# A helical minibinder against a MobA-like NTP transferase domain

The starting design was a 74-residue minibinder that laid three helices against the C-terminal region of its target, a MobA-like NTP transferase domain-containing protein from Bacteroidota. All structures and effects on binding described here were computed, and none was measured.

Target sequence: MKLGVIILAAGAASRMGKAKMLLPIGNKTILGHIIQEVKALNPATICLVSGKYTAEIQAALDLSSVTLIPFANWQAGMAASIKFGMEALLEKEPAIGGILFVVSDQPFLERQMLFRMIDAFQQSGKGIVAAQYQDQFGTPVLFHPRYIHQIRTLEGDRGAKKLLEKLVDDLVLIDFPLGAFDIDTEEDYAQFQLLLKQQDAY

Starting binder sequence: SPSSRGNISLSSKEREKVKATIMTLFARAYELRGGRMSRGNRAAIAEAANRMSDTALADLMFALDEEVKRLEAQ

Co-folded model of the target and the binder:
């Protein structure tokens, strides 16, 4: 399957007043970690949709393995970022077989979870695979290209959630409990570092 | 970092005690730093702990216990 990945990194700062995706994690940043885990999928292309922190991202990271997609209208919300990233991907990869959206602020994202999503997509024949956090679902989310038209109709700041709720018959859920973990305070960051040391336990 | 404890097997009762201890230690570490764990993060950690291997739970409990001891010694 020809896989395209869109990393949504147009978002806002944490309460700590920093670009959350640029917080250190060992010898790299959260976004650097996410890029590395996504690269393990051997995708046809990786599009990084940036916004508020485009200059900071360029200064902090080696972007040689991604296509940087600066999005001037990042304040329009998550649906706008999703659509902008998808159009940029399709321009580069018109014959894509799967479209994977990830966000830049899920620091526990790891390749084994993403491999499970791809396996579920290929084995089920379902058009959507999404991550589940208890009774909620969201990113990462993998779409079959048959949903491109419906993604183009997304609006507002809720991302794809409203669309997914209508499509549950064509949806597979993959458990990702720490996908809901949010780093908003220095205390959250300290606890995140402890949890990360146990990352191999998944 | 790789675990140094090797494989650990917990009874169902022991596993529940370890998970409860982990949640208490997280809350204590937050308190010692002058903060409070959000309800959302508490739920995310608890659900992740439900999914951890016995070895991973033991390793996490050990790491949290050491962190709390370090904070109490300040």
């Amino acid at each position: 399957m020809k896989l395209g990945v869109i990393i949504l990194a147009a978002g806002a700062a944490s309460r700590m007043g920093k670009a959350k995706m640029l917080l250190p994690i060992g010898n790299k940043t959260i976004l650097g970690h996410i890029i590395q885990e996504v690269k393990a999928l051997n995708p046809a292309t990786i599009c990084l949709v940036s916004g508020k922190y485009t200059a900071e991202i360029q200064a902090a990271l080696d972007l040689s393995s991604v296509t940087l997609i600066p999005f001037a209208n990042w304040q329009a919300g998550m649906a706008a970022s999703i659509k902008f990233g998808m159009e940029a991907l399709l321009e580069k990869e018109p014959a894509i077989g799967g479209i994977l959206f990830v966000v830049s602020d899920q620091p526990f994202l790891e390749r084994q979870m993403l491999f499970r999503m791809i396996d579920a997509f290929q084995q089920s024949g379902k058009g959507i695979v999404a991550a589940q956090y208890q009774d909620q679902f969201g990113t990462p989310v993998l779409f079959h290209p048959r949903y491109i038209h419906q993604i183009r109709t997304l609006e507002g700041d809720r991302g794809a959630k409203k669309l997914l709720e209508k499509l549950v018959d064509d949806l597979v859920l993959i458990d990702f409990p720490l996908g809901a973990f949010d780093i908003d305070t220095e205390e959250d960051y300290a606890q995140f570092q402890l949890l990360l040391k146990q990352q191999d336990a998944y | 970092s790789p675990s140094s404890r090797g494989n650990i097997s917990l009874s169902s009762k022991e596993r529940e005690k370890v998970k409860a201890t982990i949640m208490t230690l997280f809350a204590r570490a937050y308190e010692l730093r002058g903060g409070r764990m959000s309800r959302g993060n508490r739920a995310a950690i608890a659900e992740a702990a439900n999914r951890m291997s016995d070895t991973a739970l033991a390793d996490l409990m050990f790491a949290l216990d050491e962190e709390v001891k370090r904070l109490e010694a300040q």

The binder's first helix faced target Glu187, Asp188 and Gln191, and its third rested on Leu194, Leu195 and Gln198. The second ran along the target's Pro177 to Asp182 and also reached Gln134. Below, residues numbered above 100 belong to the target and the rest to the binder. Each design was built from the current lead, the best design up to that point, and compared with it.

## The first helix, facing Gln191

The first design changed alanine 29, which only grazed target Gln191, to tyrosine. The mutation was predicted to be tolerated, without an advantage, and was not kept. Tyr29 lay against Ala190 and Gln191, while binder Tyr30 gained a hydrogen bond to Gln191 and lost its packing on Asp188. There appeared to be room for a ring, but little to gain from one.

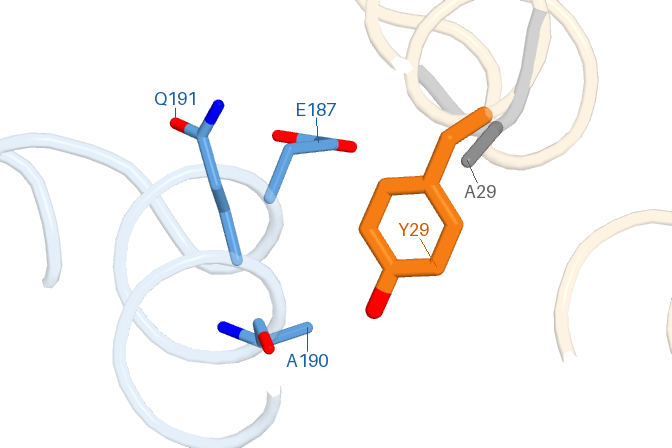
Alanine 29 to tyrosine near target Glu187, Ala190 and Gln191, with the old side chain gray, the new one orange and target residues blue. These views use one predicted model apiece and draw its polar contacts as dashes; the text follows the consensus of the predictions, so the two can differ.

Tyrosine 30 rested against Glu187, Asp188 and Gln191 and hydrogen bonded to Asp188. Changing it to phenylalanine was predicted to impair binding. The ring kept the same neighbours but could no longer form the hydrogen bond. Since the two side chains differ only by a hydroxyl, that group was probably what suited tyrosine to this acidic surface.

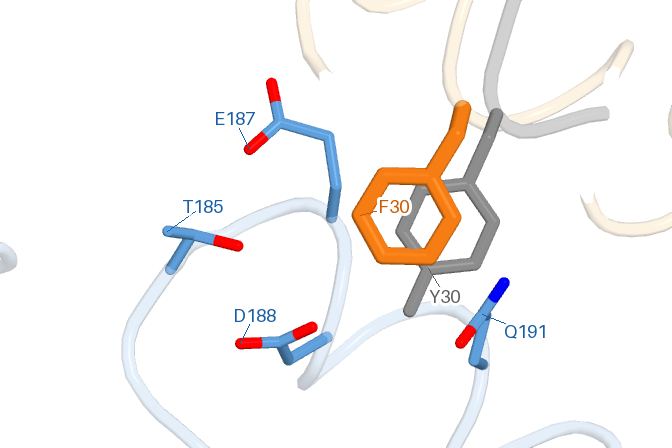
Tyrosine 30 to phenylalanine, with target Thr185, Glu187, Asp188 and Gln191.

## The first loop and the third helix

In the loop after the first helix, glycine 35, which made only slight contact with Glu187, was mutated to histidine. The result was a poorer predicted binder, although His35 reached both Thr185 and Glu187. Glycine permits backbone angles that other residues adopt with difficulty, and the loop may have needed that freedom.

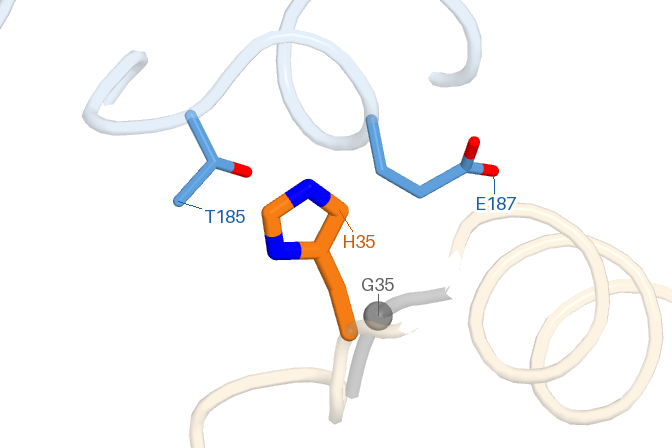
Glycine 35 to histidine, beside target Thr185 and Glu187.

On the third helix, glutamate 67, which leaned on Leu194, was changed to tryptophan. The modelled interface deteriorated. Trp67 covered Ala190 as well as Leu194, and binder Tyr30 exchanged its packing on Asp188 for hydrogen bonds to that residue's backbone and to Gln191. The bulky indole may have shifted the binder unfavourably, though the contacts offered no clear explanation.

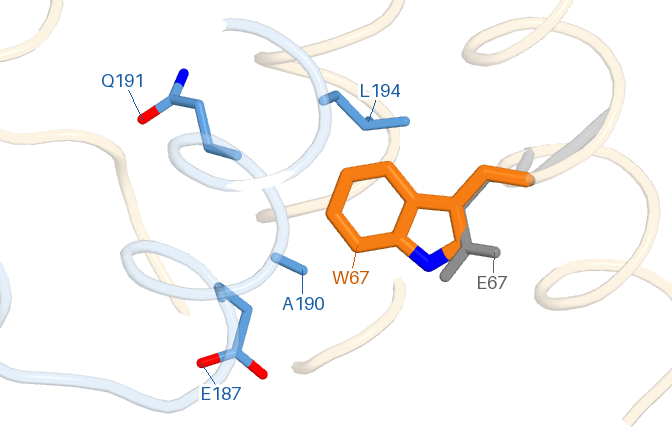
Glutamate 67 to tryptophan, with the old binder laid onto the new pose and target Glu187, Ala190, Gln191 and Leu194 drawn.

## The second helix, along Leu178 and Phe181

Asparagine 41 sat against Phe181 and hydrogen bonded to Asp188 and the backbone of Asp182. Its mutation to threonine was predicted to be severely damaging, and the binder could no longer be placed reliably on the target. An asparagine amide can both donate and accept hydrogen bonds, and the shorter, branched threonine probably could not bridge the same partners.

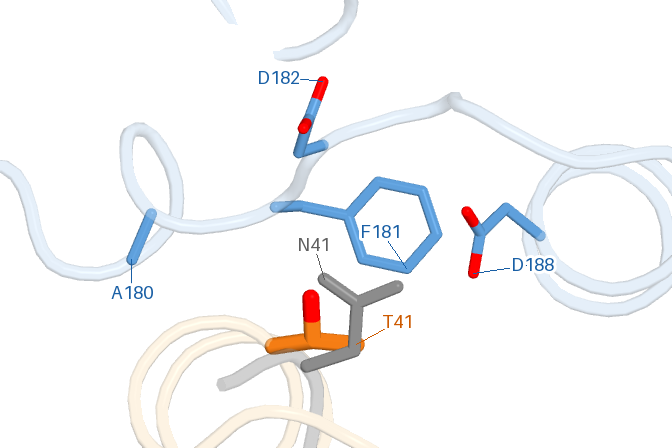
Asparagine 41 to threonine, with target Ala180, Phe181, Asp182 and Asp188.

Further along this helix, alanine 48, whose only contact was Leu178, became tyrosine. This was predicted to improve binding, and the design became the current lead. Tyr48 kept Leu178 and extended to Phe108, Leu195 and Gln199. Its ring plausibly covered a largely hydrophobic patch beyond the reach of a methyl group.

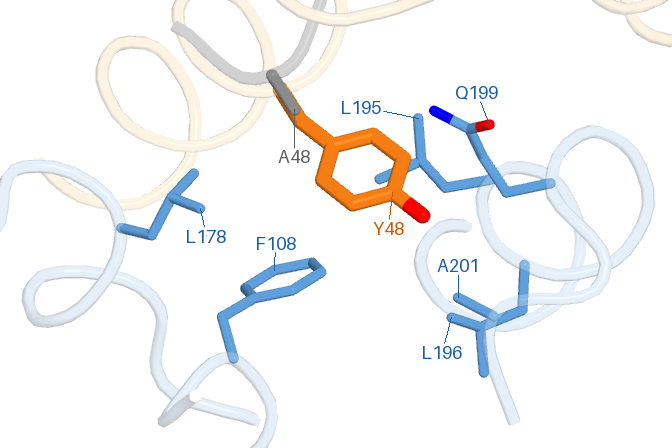
Alanine 48 to tyrosine, with the old binder laid onto the new pose, among target Phe108, Leu178, Leu195, Leu196, Gln199 and Ala201.

## The face from Glu187 to Gln198

The next design combined phenylalanine 26 to isoleucine, arginine 33 to lysine and leucine 60 to histidine. In the current lead, Phe26 touched Gln191 and Leu195, Arg33 touched Glu187, and Leu60 lay on Leu194, Leu195 and Gln198. The modelled interface improved, and all three mutations were carried forward with Tyr48.

Ile26 contacted only Gln191, while Lys33 and His60 kept their predecessors' partners. Binder Tyr48 gained a hydrogen bond to the Leu195 backbone, and Arg51 lost a salt bridge to Glu110. Less bulk beside Leu195 may have let the helices settle better, but this design alone could not apportion the credit.

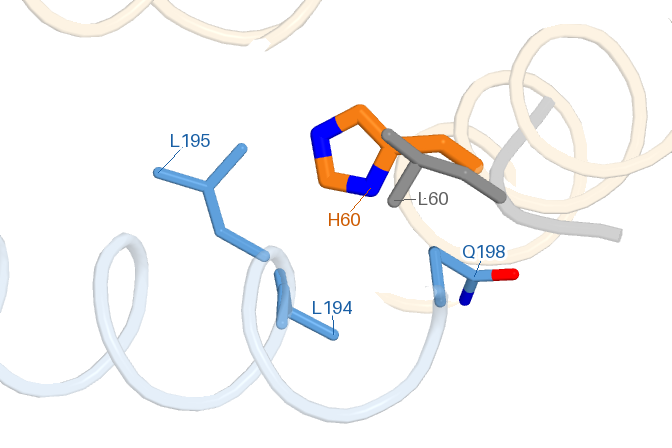
Leucine 60 to histidine, against target Leu194, Leu195 and Gln198.

Alanine 29 to arginine, alanine 44 to valine and histidine 60 to tryptophan were then tested together. Ala29 had brushed Glu187 and Gln191, Ala44 had rested on Leu178 and Phe181, and His60 had spanned Leu194, Leu195 and Gln198. The combination was predicted to impair binding greatly.

Arg29 formed a salt bridge with Glu187 and a hydrogen bond to Gln191, and Val44 added Ala180. However, Trp60 lost Leu194, binder Ile45 lost Phe181, and Tyr48 lost its bond to the Leu195 backbone. The larger side chains may have disturbed the close fit, although none could be blamed individually.

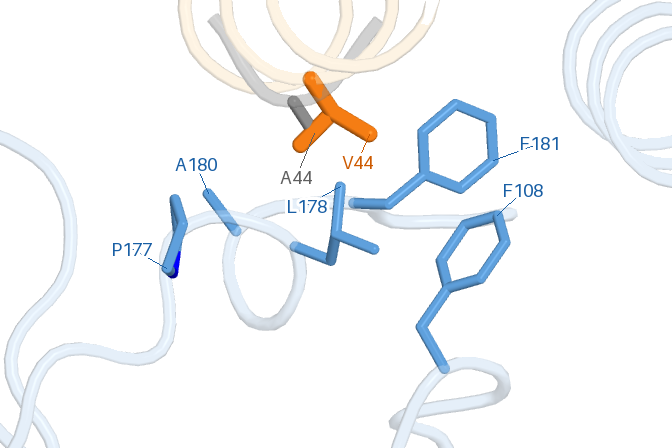
Alanine 44 to valine, with target Phe108, Pro177, Leu178, Ala180 and Phe181.

Lysine 33, lying against Glu187, was mutated to tyrosine. This change was predicted to be damaging. Tyr33 still touched Glu187 and some contacts appeared elsewhere, but binder Tyr48 lost both Phe108 and its backbone hydrogen bond. Removing a positive charge beside a glutamate was a likely cost.

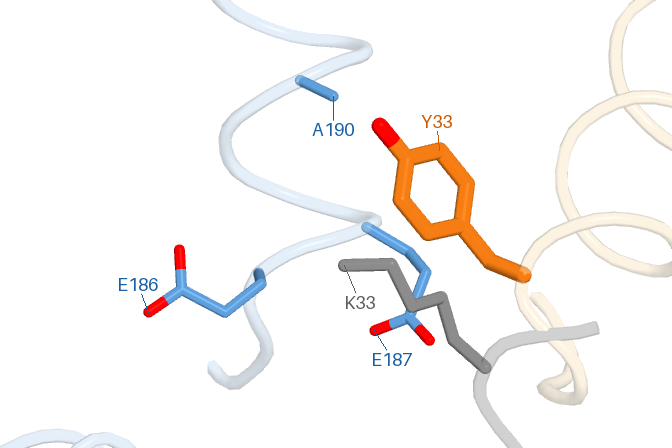
Lysine 33 to tyrosine, near target Glu186, Glu187 and Ala190.

Another design changed alanine 29 to leucine, methionine 52 to phenylalanine and histidine 60 back to leucine. Ala29 had been at the fringe of Glu187 and Gln191, the loop residue Met52 on Gln198, and His60 on Leu194, Leu195 and Gln198. It was a poorer predicted binder.

Leu29 remained marginal, Phe52 spread onto Leu195 and Gln199, and Leu60 lacked the Leu195 contact. Binder Arg51 regained its salt bridge to Glu110, while Tyr48 again lost its backbone hydrogen bond. Crowding around Leu195 was one possible cause, but the mutations were not separated.

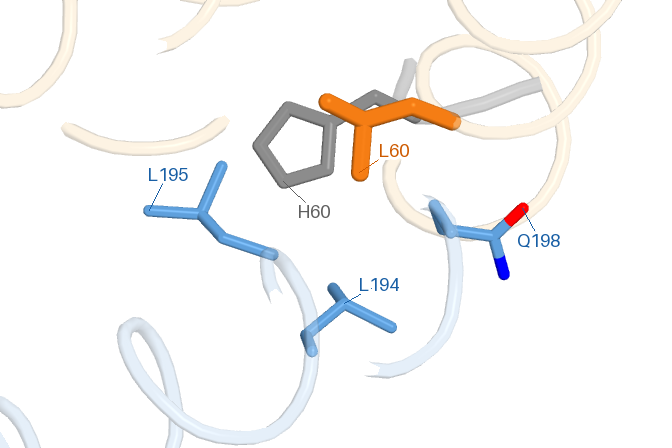
Histidine 60 to leucine, with target Leu194, Leu195 and Gln198.

Isoleucine 26, in contact with Gln191, was returned to phenylalanine on its own. The modelled interface deteriorated sharply, even though Phe26 recovered its contact with Leu195. Isoleucine was therefore the favoured residue in this background and probably contributed to the earlier joint improvement. The contacts did not reveal why, though it may have fitted better between the binder's helices and the target.

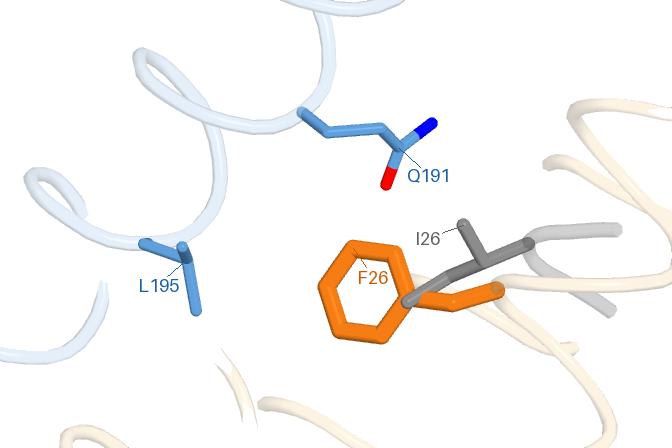
Isoleucine 26 to phenylalanine, beside target Gln191 and Leu195.

## The stretch from Pro177 to Asp182

Tyrosine 48 to glutamate was combined with arginine 51 to leucine and aspartate 59 to threonine. Tyr48 had packed against Phe108, Leu178 and Leu195 and hydrogen bonded to Gln199 and the Leu195 backbone. Arg51 had rested on Leu178, and Asp59 had scarcely reached Gln198. Predicted binding was essentially unchanged, so the current lead stayed.

Glu48 retained only Leu178, Leu51 moved to Pro177, and Thr59 settled against Gln198. Binder Met37 gained contact with Gln191, and the Gly40 backbone bonded to Gln134. Such gains may have offset the loss of the ring, suggesting that Tyr48 was useful but not indispensable.

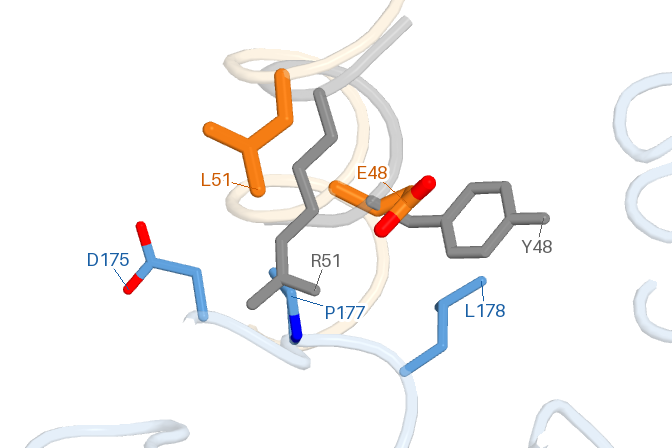
Tyrosine 48 to glutamate and arginine 51 to leucine, with the old binder laid onto the new pose and target Asp175, Pro177 and Leu178 drawn.

Alanine 29 to serine, asparagine 41 to methionine and alanine 44 to serine came next. Ala29 had skimmed Glu187 and Gln191, Asn41 had bonded to Asp182 and Asp188 beside Phe181, and Ala44 had touched Leu178 and Phe181. Together they gave a far poorer predicted binder.

Ser29 hardly engaged the target, and Ser44 bonded to the Phe181 backbone but lost Leu178. Met41 lay against Phe181 and Asp188 without the amide's hydrogen bonds. Given the threonine result, position 41 was the likeliest cause, although the serines may have contributed.

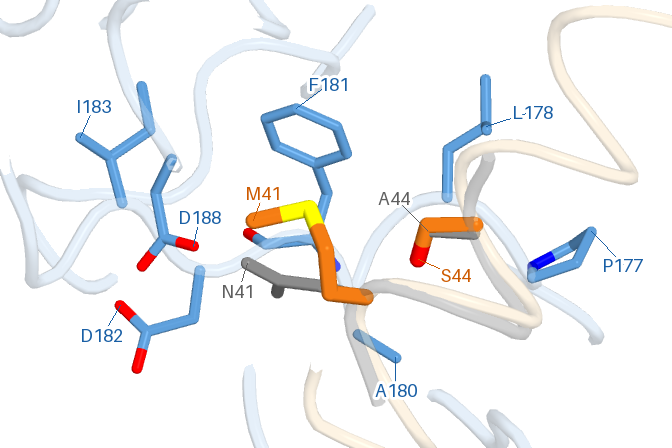
Asparagine 41 to methionine and alanine 44 to serine, with target Pro177, Leu178, Ala180, Phe181, Asp182, Ile183 and Asp188.

## The edges at Glu187 and Gln134

Alanine 29, still only loosely touching Glu187 and Gln191, was changed to isoleucine. The mutation was predicted to be advantageous and entered the current lead. Ile29 packed against Glu187, and binder Ala63 came into contact with Leu194. A compact, branched side chain may have filled this space more snugly than tyrosine had in the starting design. Arginine, leucine and serine had appeared only in combinations, which prevented a direct comparison.

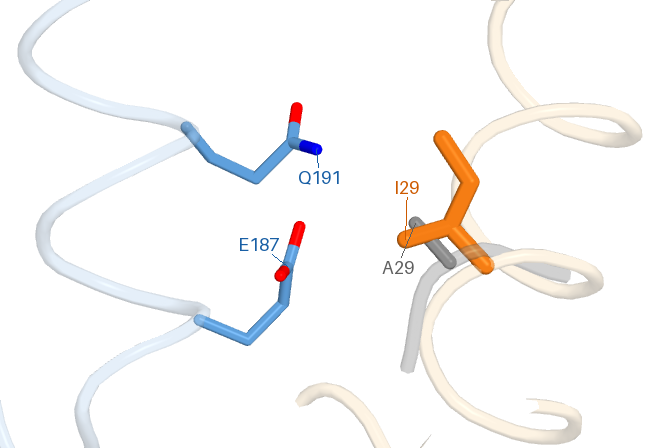
Alanine 29 to isoleucine, with target Glu187 and Gln191.

Glycine 40, whose backbone hydrogen bonded to Gln134, was mutated to alanine. This was predicted to impair binding, and glycine was retained. The hydrogen bond survived and binder Arg51 gained a salt bridge to Asp175, but Ala44 and Glu47 lost Leu178, and Tyr48 lost Phe108. The added methyl may have nudged the second helix off these hydrophobic residues.

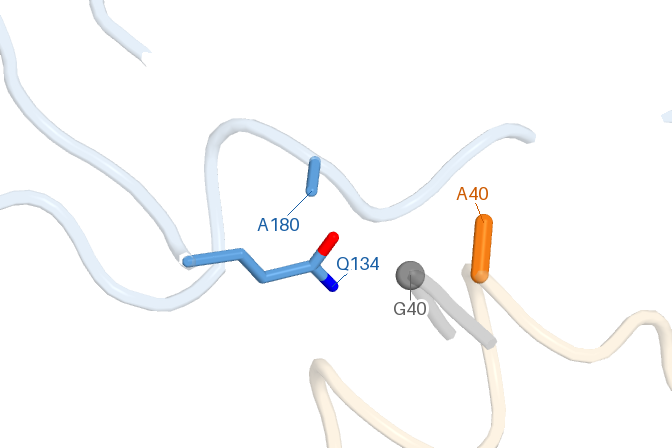
Glycine 40 to alanine, between target Gln134 and Ala180.

## The resulting interface

The best design carried Ile26, Ile29, Lys33, Tyr48 and His60. It was a far better predicted binder than the starting design, and its interface was modelled with confidence.

Final binder sequence: SPSSRGNISLSSKEREKVKATIMTLIARIYELKGGRMSRGNRAAIAEYANRMSDTALADHMFALDEEVKRLEAQ

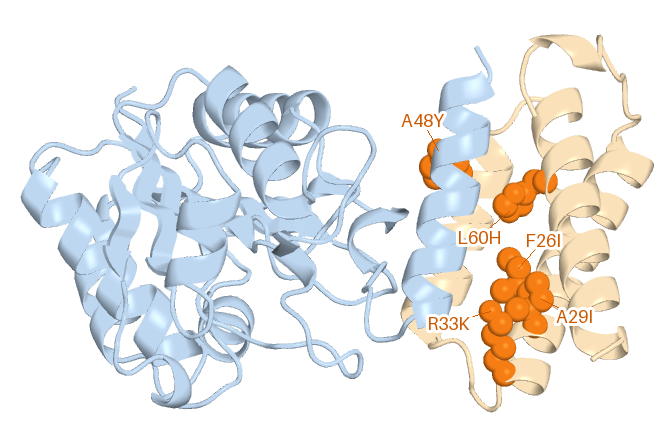
The whole final complex, with the target pale blue, the binder pale orange and side chains that differ from the start as orange spheres.

Against this target, the predictions favoured a polar anchor at Asp188, supplied by the binder's Asn41 amide and Tyr30 hydroxyl, with Asn41 also bonding to the Asp182 backbone. Nearby, they favoured isoleucine at 26 and 29 and a positive side chain at 33 facing Glu187. Along the second helix, the preferred arrangement kept Gly40 and Ala44 small, placed Ile45 on Phe181 and Leu195, and extended Tyr48 towards Phe108, Leu178 and Leu195. His60, Ala63 and Leu64 covered Leu194, although their individual contributions were not isolated.

The predictions argued against removing the hydrogen bonds to Asp188, restoring phenylalanine at 26, placing tyrosine at 33 or tryptophan at 67, and enlarging Gly35 or Gly40. Additional contacts often accompanied poorer predicted binding, so a larger side chain was not in itself an advantage.